# Editing a nanobody against an ArsR-family regulator

The target is an ArsR-family transcriptional regulator from Aquificaceae: MDCKELARIFYALSEPKRLCMVKLLLEREELCVCDFMRIFKESQPKISFHLKVLREAGLVTSQKRGKWNYYRLNKEAPVIPCVEKLLKDVKLEEKIQLEVKR

The starting nanobody, numbered sequentially along its chain: QVQLQESGGGLVQAGGSLRLSCAASGYKGGDYYVGWYRQAPGKEREFVAAISGSGFTDYADSVKGRFTISRDNAKNTVYLQMNSLKPEDTAVYYCAAEDPEDADDWYWGQGTQVTVSS

Modelled complex:
């Protein structure tokens, strides 16, 4: 991996919403676009754009099931173990935690 | 194959107005979201506005009250009316379509430059 590839990864993770999405995928293994819409209370185009950025950086993979795409972290991405350590103690907002537990 | 063509960009004085158009072809039907995104030099591309096939609209906070998205389904064209333009609105504006049945199917236009001078 060269500096340009790593810079694209850090750019993808520079947005707080996308960091929260990665944190959620660490905790729940797999979420659909529908889940992210419910959790963040945002429209499909807003959510889908963030997921597209993560996917193009190689941080997530997706699989279509019915209407929705389901997303997972790309465990082969070399940055994921480091990001997991950094996010271990990060607290999600209380309203987000409540939606995840439903 | 979905194709999108933007037009209507240009140079305008602060406080002025522009109307962007996004002509689409190749849709297979369904209630897709068509939206506008913008990218200023050195910044990430950001959401501006979107409209669904049924007319539901959403806007970024920074443009609410100044920009209006609309669509003409007979012409397969989506419009972005931009009023009260500010130098901070300077960017390349991209039209994008997202298949409501597959969030991974994104189609982008080539972009149109909007420059707002003080």
């Amino acid at each position: 991996m060269d500096c340009k590839e790593l810079a694209r990864i850090f750019y993808a993770l520079s947005e707080p919403k996308r960091l929260c999405m990665v944190k959620l995928l660490l905790e729940r293994e797999e979420l659909c676009v529908c889940d992210f819409m419910r959790i963040f209370k945002e429209s499909q185009p807003k959510i889908s754009f963030h997921l597209k950025v993560l996917r193009e950086a190689g941080l997530v993979t997706s699989q279509k099931r019915g209407k929705w795409n389901y997303y997972r972290l790309n465990k082969e991405a070399p940055v994921i173990p480091c990001v997991e350590k950094l996010l271990k103690d990060v607290k999600l907002e209380e309203k987000i935690q409540l939606e995840v537990k439903r | 194959q979905v194709q999108l063509q933007e037009s209507g960009g240009g140079l305008v004085q602060a406080g002025g107005s522009l109307r962007l158009s996004c002509a689409a072809s190749g849709y297979k039907g369904g209630d897709y979201y068509v939206g506008w995104y913008r990218q200023a030099p050195g910044k990430e591309r950001e959401f501006v506005a979107a409209i669904s096939g049924s007319g539901f609209t959403d806007y970024a906070d920074s443009v609410k009250g100044r920009f209006t998205i609309s669509r003409d389904n007979a012409k397969n064209t989506v419009y972005l009316q931009m009023n009260s333009l500010k130098p901070e609105d300077t960017a390349v504006y991209y039209c994008a379509a997202e298949d409501p049945e597959d969030a991974d199917d994104w189609y982008w236009g080539q972009g149109t430059q909007v420059t707002v001078s003080s």

All structures and binding effects described here are computed predictions, not measurements.

## CDR3 and the neighboring loops

Problem: What does W106T, in the binder's CDR3, do?

Solution: The mutant comes out behind in the prediction, so the starting design remains the parent sequence. Binder W106 lies against target S48, F49 and K52, and with threonine the complex cannot be placed reliably. A small side chain probably cannot cover the surface that the broad indole does.

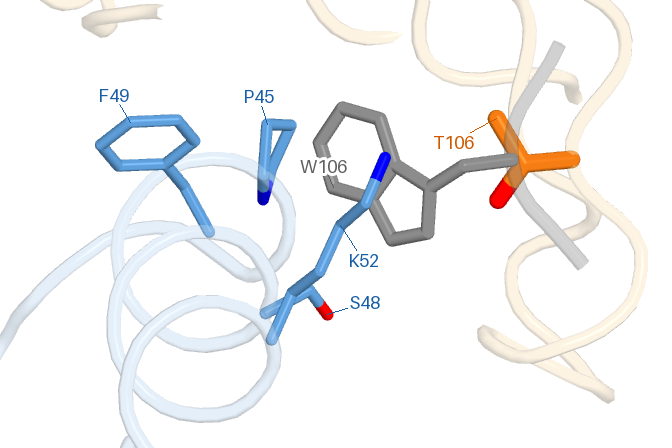
W106T near target P45, S48, F49 and K52, with the old side chain gray, the new one orange and target residues blue. Here and below, any dashes link polar atoms that lie close in one sampled model; the text follows the consensus of the predictions, so the two can differ.

Problem: How does D104S, in the same loop, fare?

Solution: It underperforms in silico and is dropped. Binder D104 forms a salt bridge with target R55, hydrogen-bonds to S62 and Y71, and rests against N69. The mutant has no dependable placement, plausibly because serine lacks the charge and reach to serve this polar cluster.

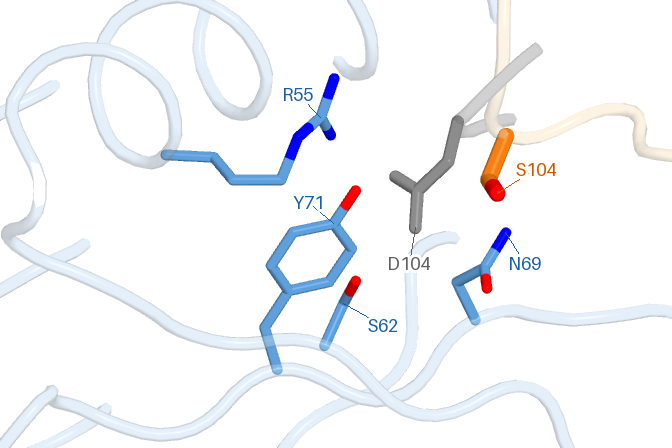
D104S overlaid on the earlier design's pose, with target R55, S62, N69 and Y71.

Problem: What comes of the CDR3 pair E101D/W106T?

Solution: The parent sequence outperforms it in silico and stays. Binder E101 has a backbone hydrogen bond to target K64, which aspartate could in principle keep, but the mutant's position is uncertain. W106T loses on its own, so the effect of E101D is unknown.

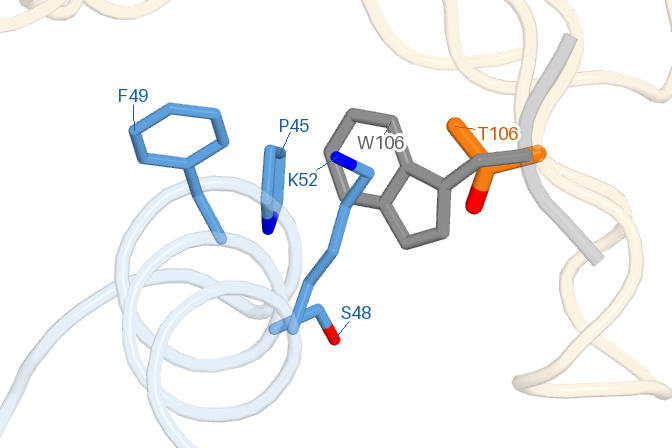
W106T overlaid on the earlier design's pose, with target P45, S48, F49 and K52.

Problem: What happens with Y59E/E98G, spanning CDR2 and CDR3?

Solution: The pair comes out behind in the prediction and is set aside. Binder Y59 only grazes target K46, while binder E98 hydrogen-bonds to target S48. Glycine has no side chain to offer there, but with two edits and no trustworthy complex, the blame cannot be divided.

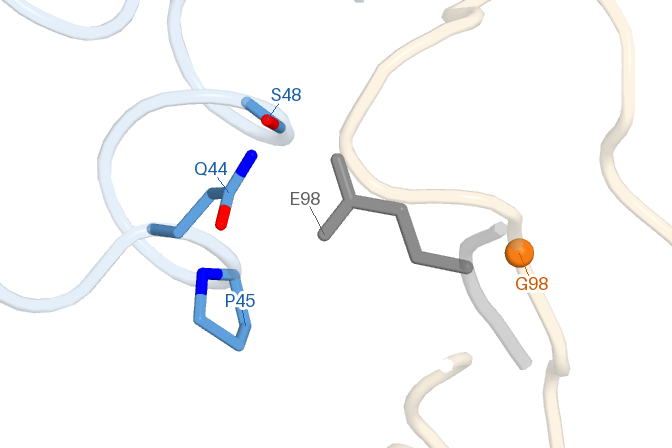
E98G with target Q44, P45 and S48.

Problem: What does E98G do alone?

Solution: It also underperforms in silico, so this edit is enough to cause a loss. The binder no longer settles clearly on the target. Removing the side chain beside target S48 may leave a gap, and glycine may loosen CDR3.

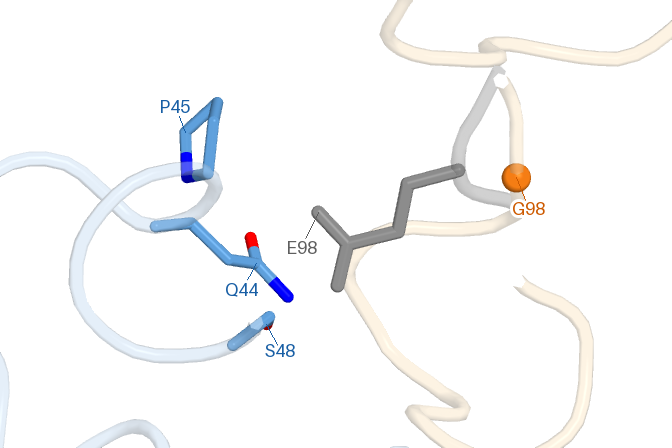
The single edit E98G beside target Q44, P45 and S48.

Problem: How does Y33F/G53D, in CDR1 and CDR2, compare?

Solution: In the prediction it comes out behind the parent sequence. Binder Y33 leans on target Q44 and P45, whereas binder G53 has no consistent partner. The mutant's docking is unresolved, and either the missing hydroxyl or the replacement of a flexible glycine could be responsible.

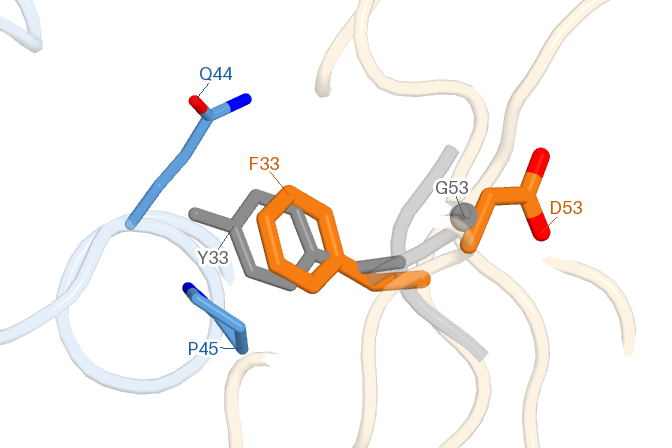
Y33F/G53D with target Q44 and P45.

Problem: What about Y33K/D104E, in CDR1 and CDR3?

Solution: This mutant underperforms in silico and is not kept. Lysine removes the ring that meets target Q44 and P45, while glutamate lengthens the acid facing target R55. No reliable complex emerges. The longer acid may misalign the hydrogen bonds, though neither edit is isolated.

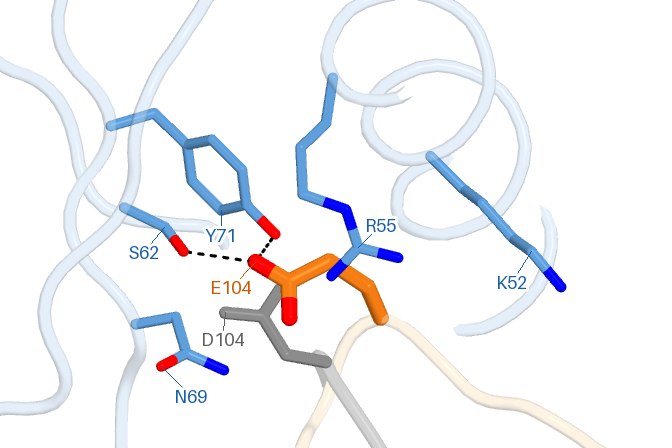
D104E among target K52, R55, S62, N69 and Y71.

## The rim and the polar contacts

Problem: What is the effect of V34M/A103P, in CDR1 and CDR3?

Solution: It comes out about level in the prediction, and the parent sequence stays. Neither residue at binder position 34 steadily touches the target. Binder A103 brushes target V33, S48 and N69, and proline brushes Q44, S48 and N69. Elsewhere, binder D104 gains a hydrogen bond to target N69 while binder E98 loses its bond to target S48, among other shifts that may cancel out.

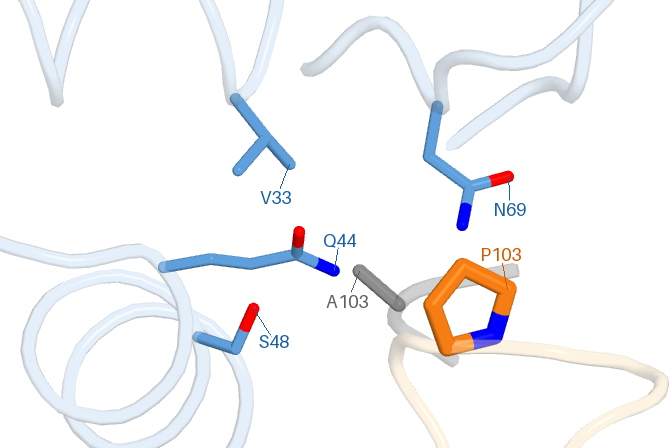
A103P with target V33, Q44, S48 and N69.

Problem: Where does F56S, in CDR2, land?

Solution: It roughly matches the parent sequence in silico and is not adopted. Neither side chain makes a lasting target contact, which may explain the tolerance. Binder W106 trades contact with target F49 for target P45.

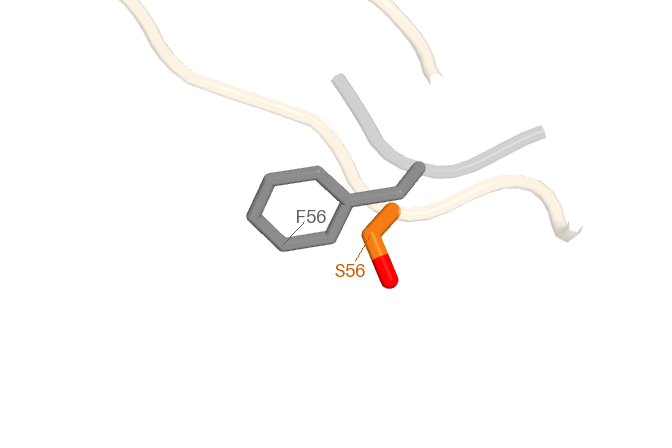
F56S, with no target residue close enough to draw.

Problem: What does A103K do in CDR3?

Solution: The mutant comes out behind in the prediction. Alanine's light contacts with target V33, S48 and N69 give way to an uncertain docking. Since compact proline is tolerated in V34M/A103P, lysine's length or charge may be the trouble.

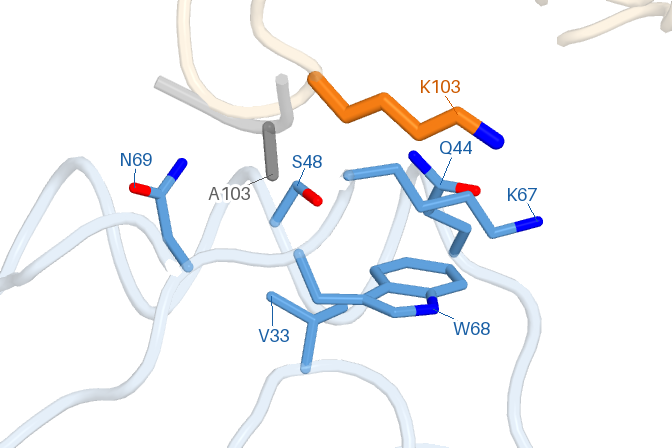
A103K with target V33, Q44, S48, K67, W68 and N69.

Problem: How does the CDR3 pair E101T/D104Y perform?

Solution: It underperforms in silico and is discarded. Threonine need not break the backbone bond to target K64, but tyrosine cannot replace the salt bridge to target R55. That makes D104Y the likelier cause, although no firm model of the complex confirms it.

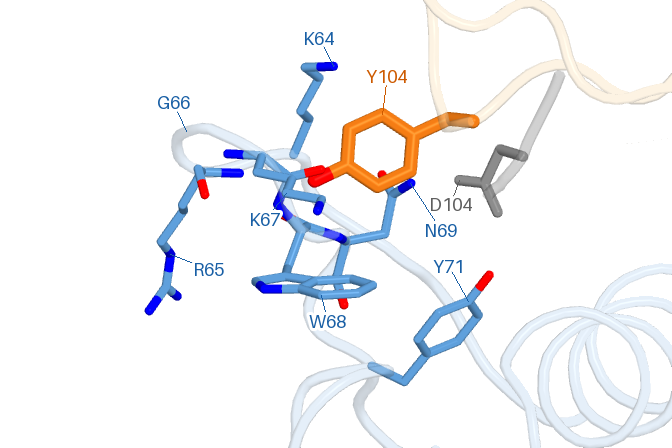
D104Y overlaid on the earlier design's pose, with target K64, R65, G66, K67, W68, N69 and Y71.

Problem: What follows from D58E/D102S, in CDR2 and CDR3?

Solution: The parent sequence comes out ahead in the prediction. Binder D58 hydrogen-bonds to target S43 and pairs with the charge of target K46, while binder D102 hydrogen-bonds to target N69. The mutant cannot be positioned with confidence. Either change in length could disturb these short-range bonds.

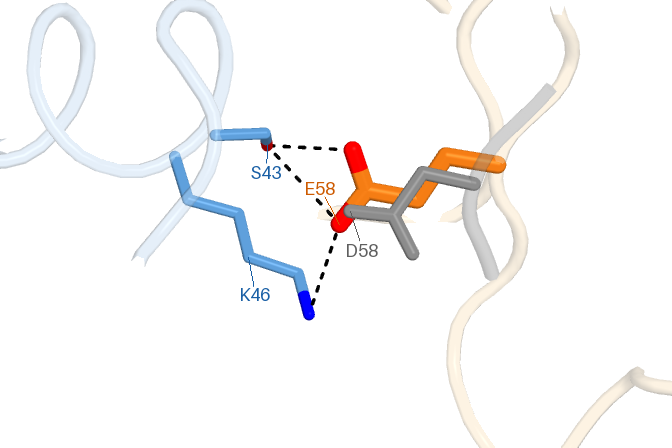
D58E with target S43 and K46.

Problem: What does Y59S, in CDR2, change?

Solution: In silico, it underperforms the parent sequence. Binder Y59 merely skims target K46, yet serine leaves the docking in doubt. The contacts do not explain this result.

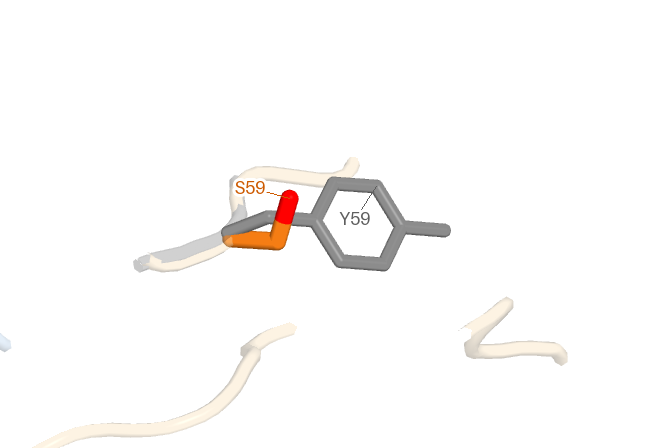
Y59S overlaid on the earlier design's pose, with no target residue near enough to draw.

Problem: How does the CDR3 charge reversal D104R fare?

Solution: It comes out behind in the prediction. Arginine puts a positive charge where aspartate pairs with target R55, and no convincing complex forms. Repulsion may contribute, but the losses with serine, glutamate and tyrosine, the latter two in paired edits, suggest that aspartate's particular fit matters.

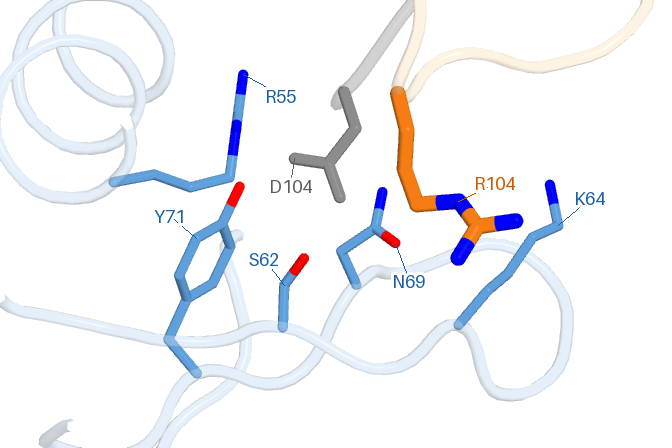
D104R overlaid on the earlier design's pose, with target R55, S62, K64, N69 and Y71.

## Around target Q44 and N69

Problem: What is the result of E98S in CDR3?

Solution: The mutant underperforms in silico, leaving the parent sequence unchanged. Glutamate's hydrogen bond to target S48 gives way to an ill-defined complex. Serine can form hydrogen bonds but, like glycine, may be too small for this site.

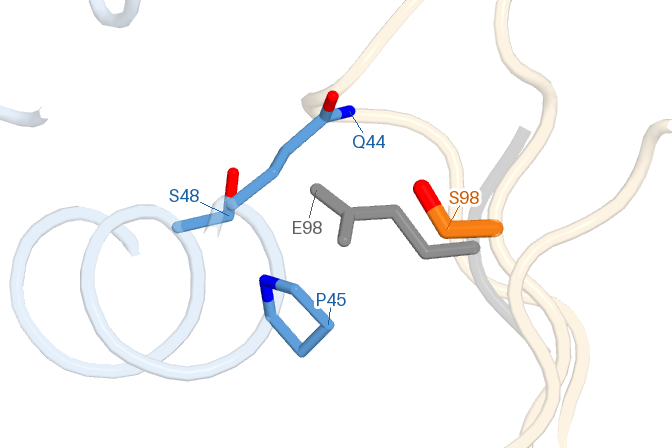
E98S with target Q44, P45 and S48.

Problem: What does P100K, also in CDR3, do?

Solution: It comes out far ahead in the prediction and becomes the parent sequence. Proline only brushes target Q44, whereas lysine makes a backbone hydrogen bond to it. Binder D104 and the backbone of binder A103 gain hydrogen bonds to target N69, and binder F56 now meets target S43. Proline restricts the backbone and lacks an amide hydrogen, so the gain may owe more to freeing the loop than to adding a charge.

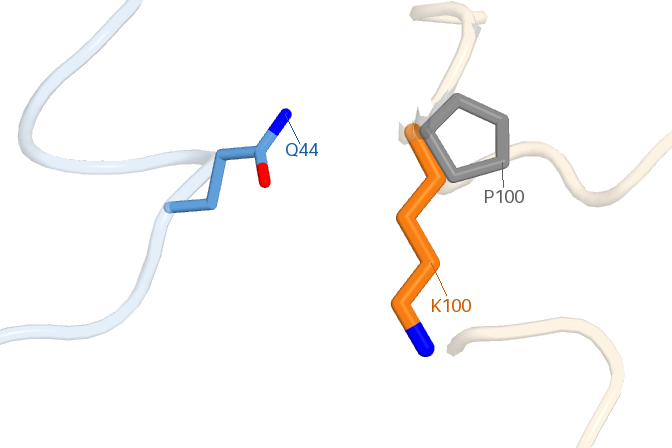
P100K with target Q44.

Problem: How does E98L/D102N compare with the parent sequence, now carrying P100K?

Solution: It outperforms that sequence in silico, and both edits are carried forward. Binder L98 gives up glutamate's hydrogen bonds to target Q44 and S48 but still rests against Q44. Binder N102 keeps the contact with target K64 and loses the hydrogen bond to target N69, against which binder A103 now nestles. Filling space at position 98 may matter more than hydrogen bonding, which would fit the glycine and serine results, but neither edit can be credited alone.

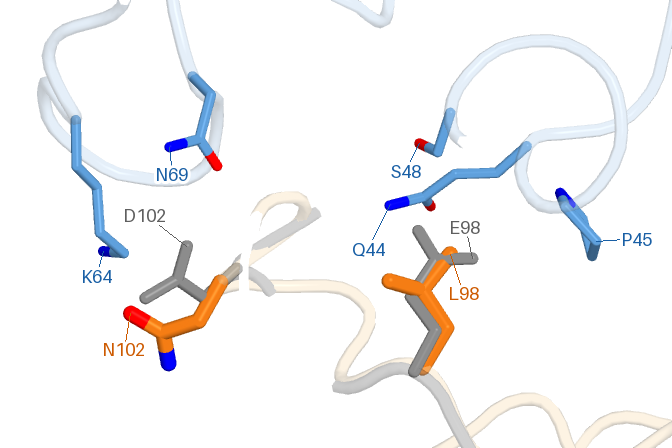
E98L/D102N with target Q44, P45, S48, K64 and N69.

Problem: What happens with Y33Q/D58S, in CDR1 and CDR2?

Solution: The pair comes out far behind in the prediction and is dropped. It removes both the ring against target Q44 and P45 and the acid that engages target S43 and K46, and the docking becomes unreliable. This stretch of the target probably serves as an anchor, though each edit's share is unknown.

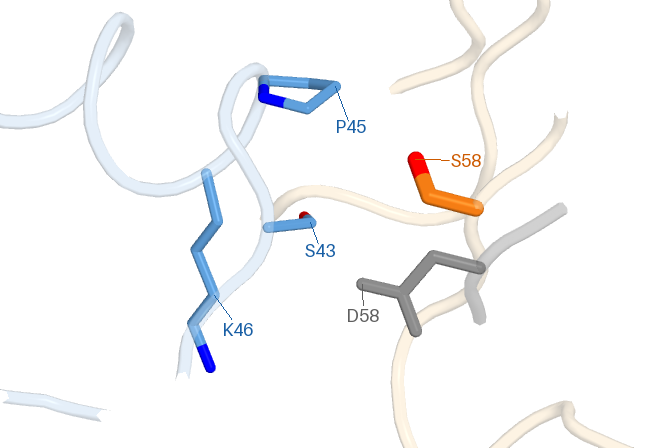
D58S with target S43, P45 and K46.

Problem: What does the CDR3 pair D99L/A103Y do?

Solution: It underperforms by a wide margin in silico, and the parent sequence stays. Binder L99 makes a backbone hydrogen bond to target Q44, which aspartate only grazes. Where alanine meets just target N69, binder Y103 touches target S48, L51, K52, R55, N69 and Y71, hydrogen-bonding to R55 and Y71. Binder E101 also gains a salt bridge to target K67.

However, the backbone bonds from binder K100 to target Q44 and from binder E101 to target K64 vanish, and binder D104 sits less snugly against target R55. The new contacts seem to come at the cost of a better loop arrangement, and either edit could be responsible.

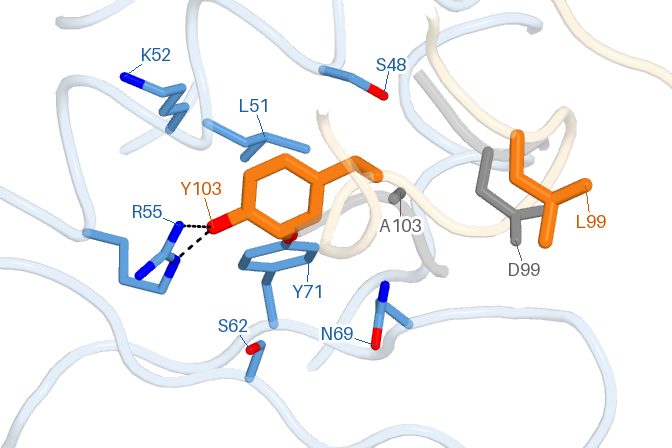
D99L/A103Y with target S48, L51, K52, R55, S62, N69 and Y71.

## The whole interface

The best design carries E98L/P100K/D102N and comes out far ahead of the start in the prediction, with moderate confidence in its modelled interface.

Its sequence: QVQLQESGGGLVQAGGSLRLSCAASGYKGGDYYVGWYRQAPGKEREFVAAISGSGFTDYADSVKGRFTISRDNAKNTVYLQMNSLKPEDTAVYYCAALDKENADDWYWGQGTQVTVSS

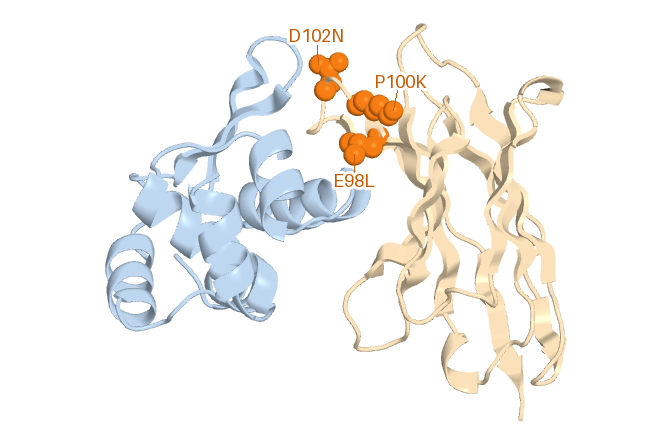
The final complex, with the target pale blue, the binder pale orange and side chains that differ from the start as orange spheres.

The predictions favor aromatic cover for the target surface from Q44 to K52. Binder Y33 meets target Q44 and P45, and binder W106 covers target S48, F49 and K52. The binder's framework aromatics Y37, F47 and W108 add contacts, and its E44 pairs with target R18, though no mutant tests these four.

They also favor short acids at binder positions 58 and 104, facing target K46 and R55 and their polar neighbors. In the binder's CDR3, they prefer lysine to proline at 100, leucine at 98 together with asparagine at 102, and a compact residue at 103. That loop makes backbone hydrogen bonds to target Q44, K64 and N69.

The predictions argue against very small residues at binder positions 59, 98 and 106, against replacing binder D104, and probably against bulk at 103. Extra contacts are a poor guide when they displace the loop's existing backbone bonds.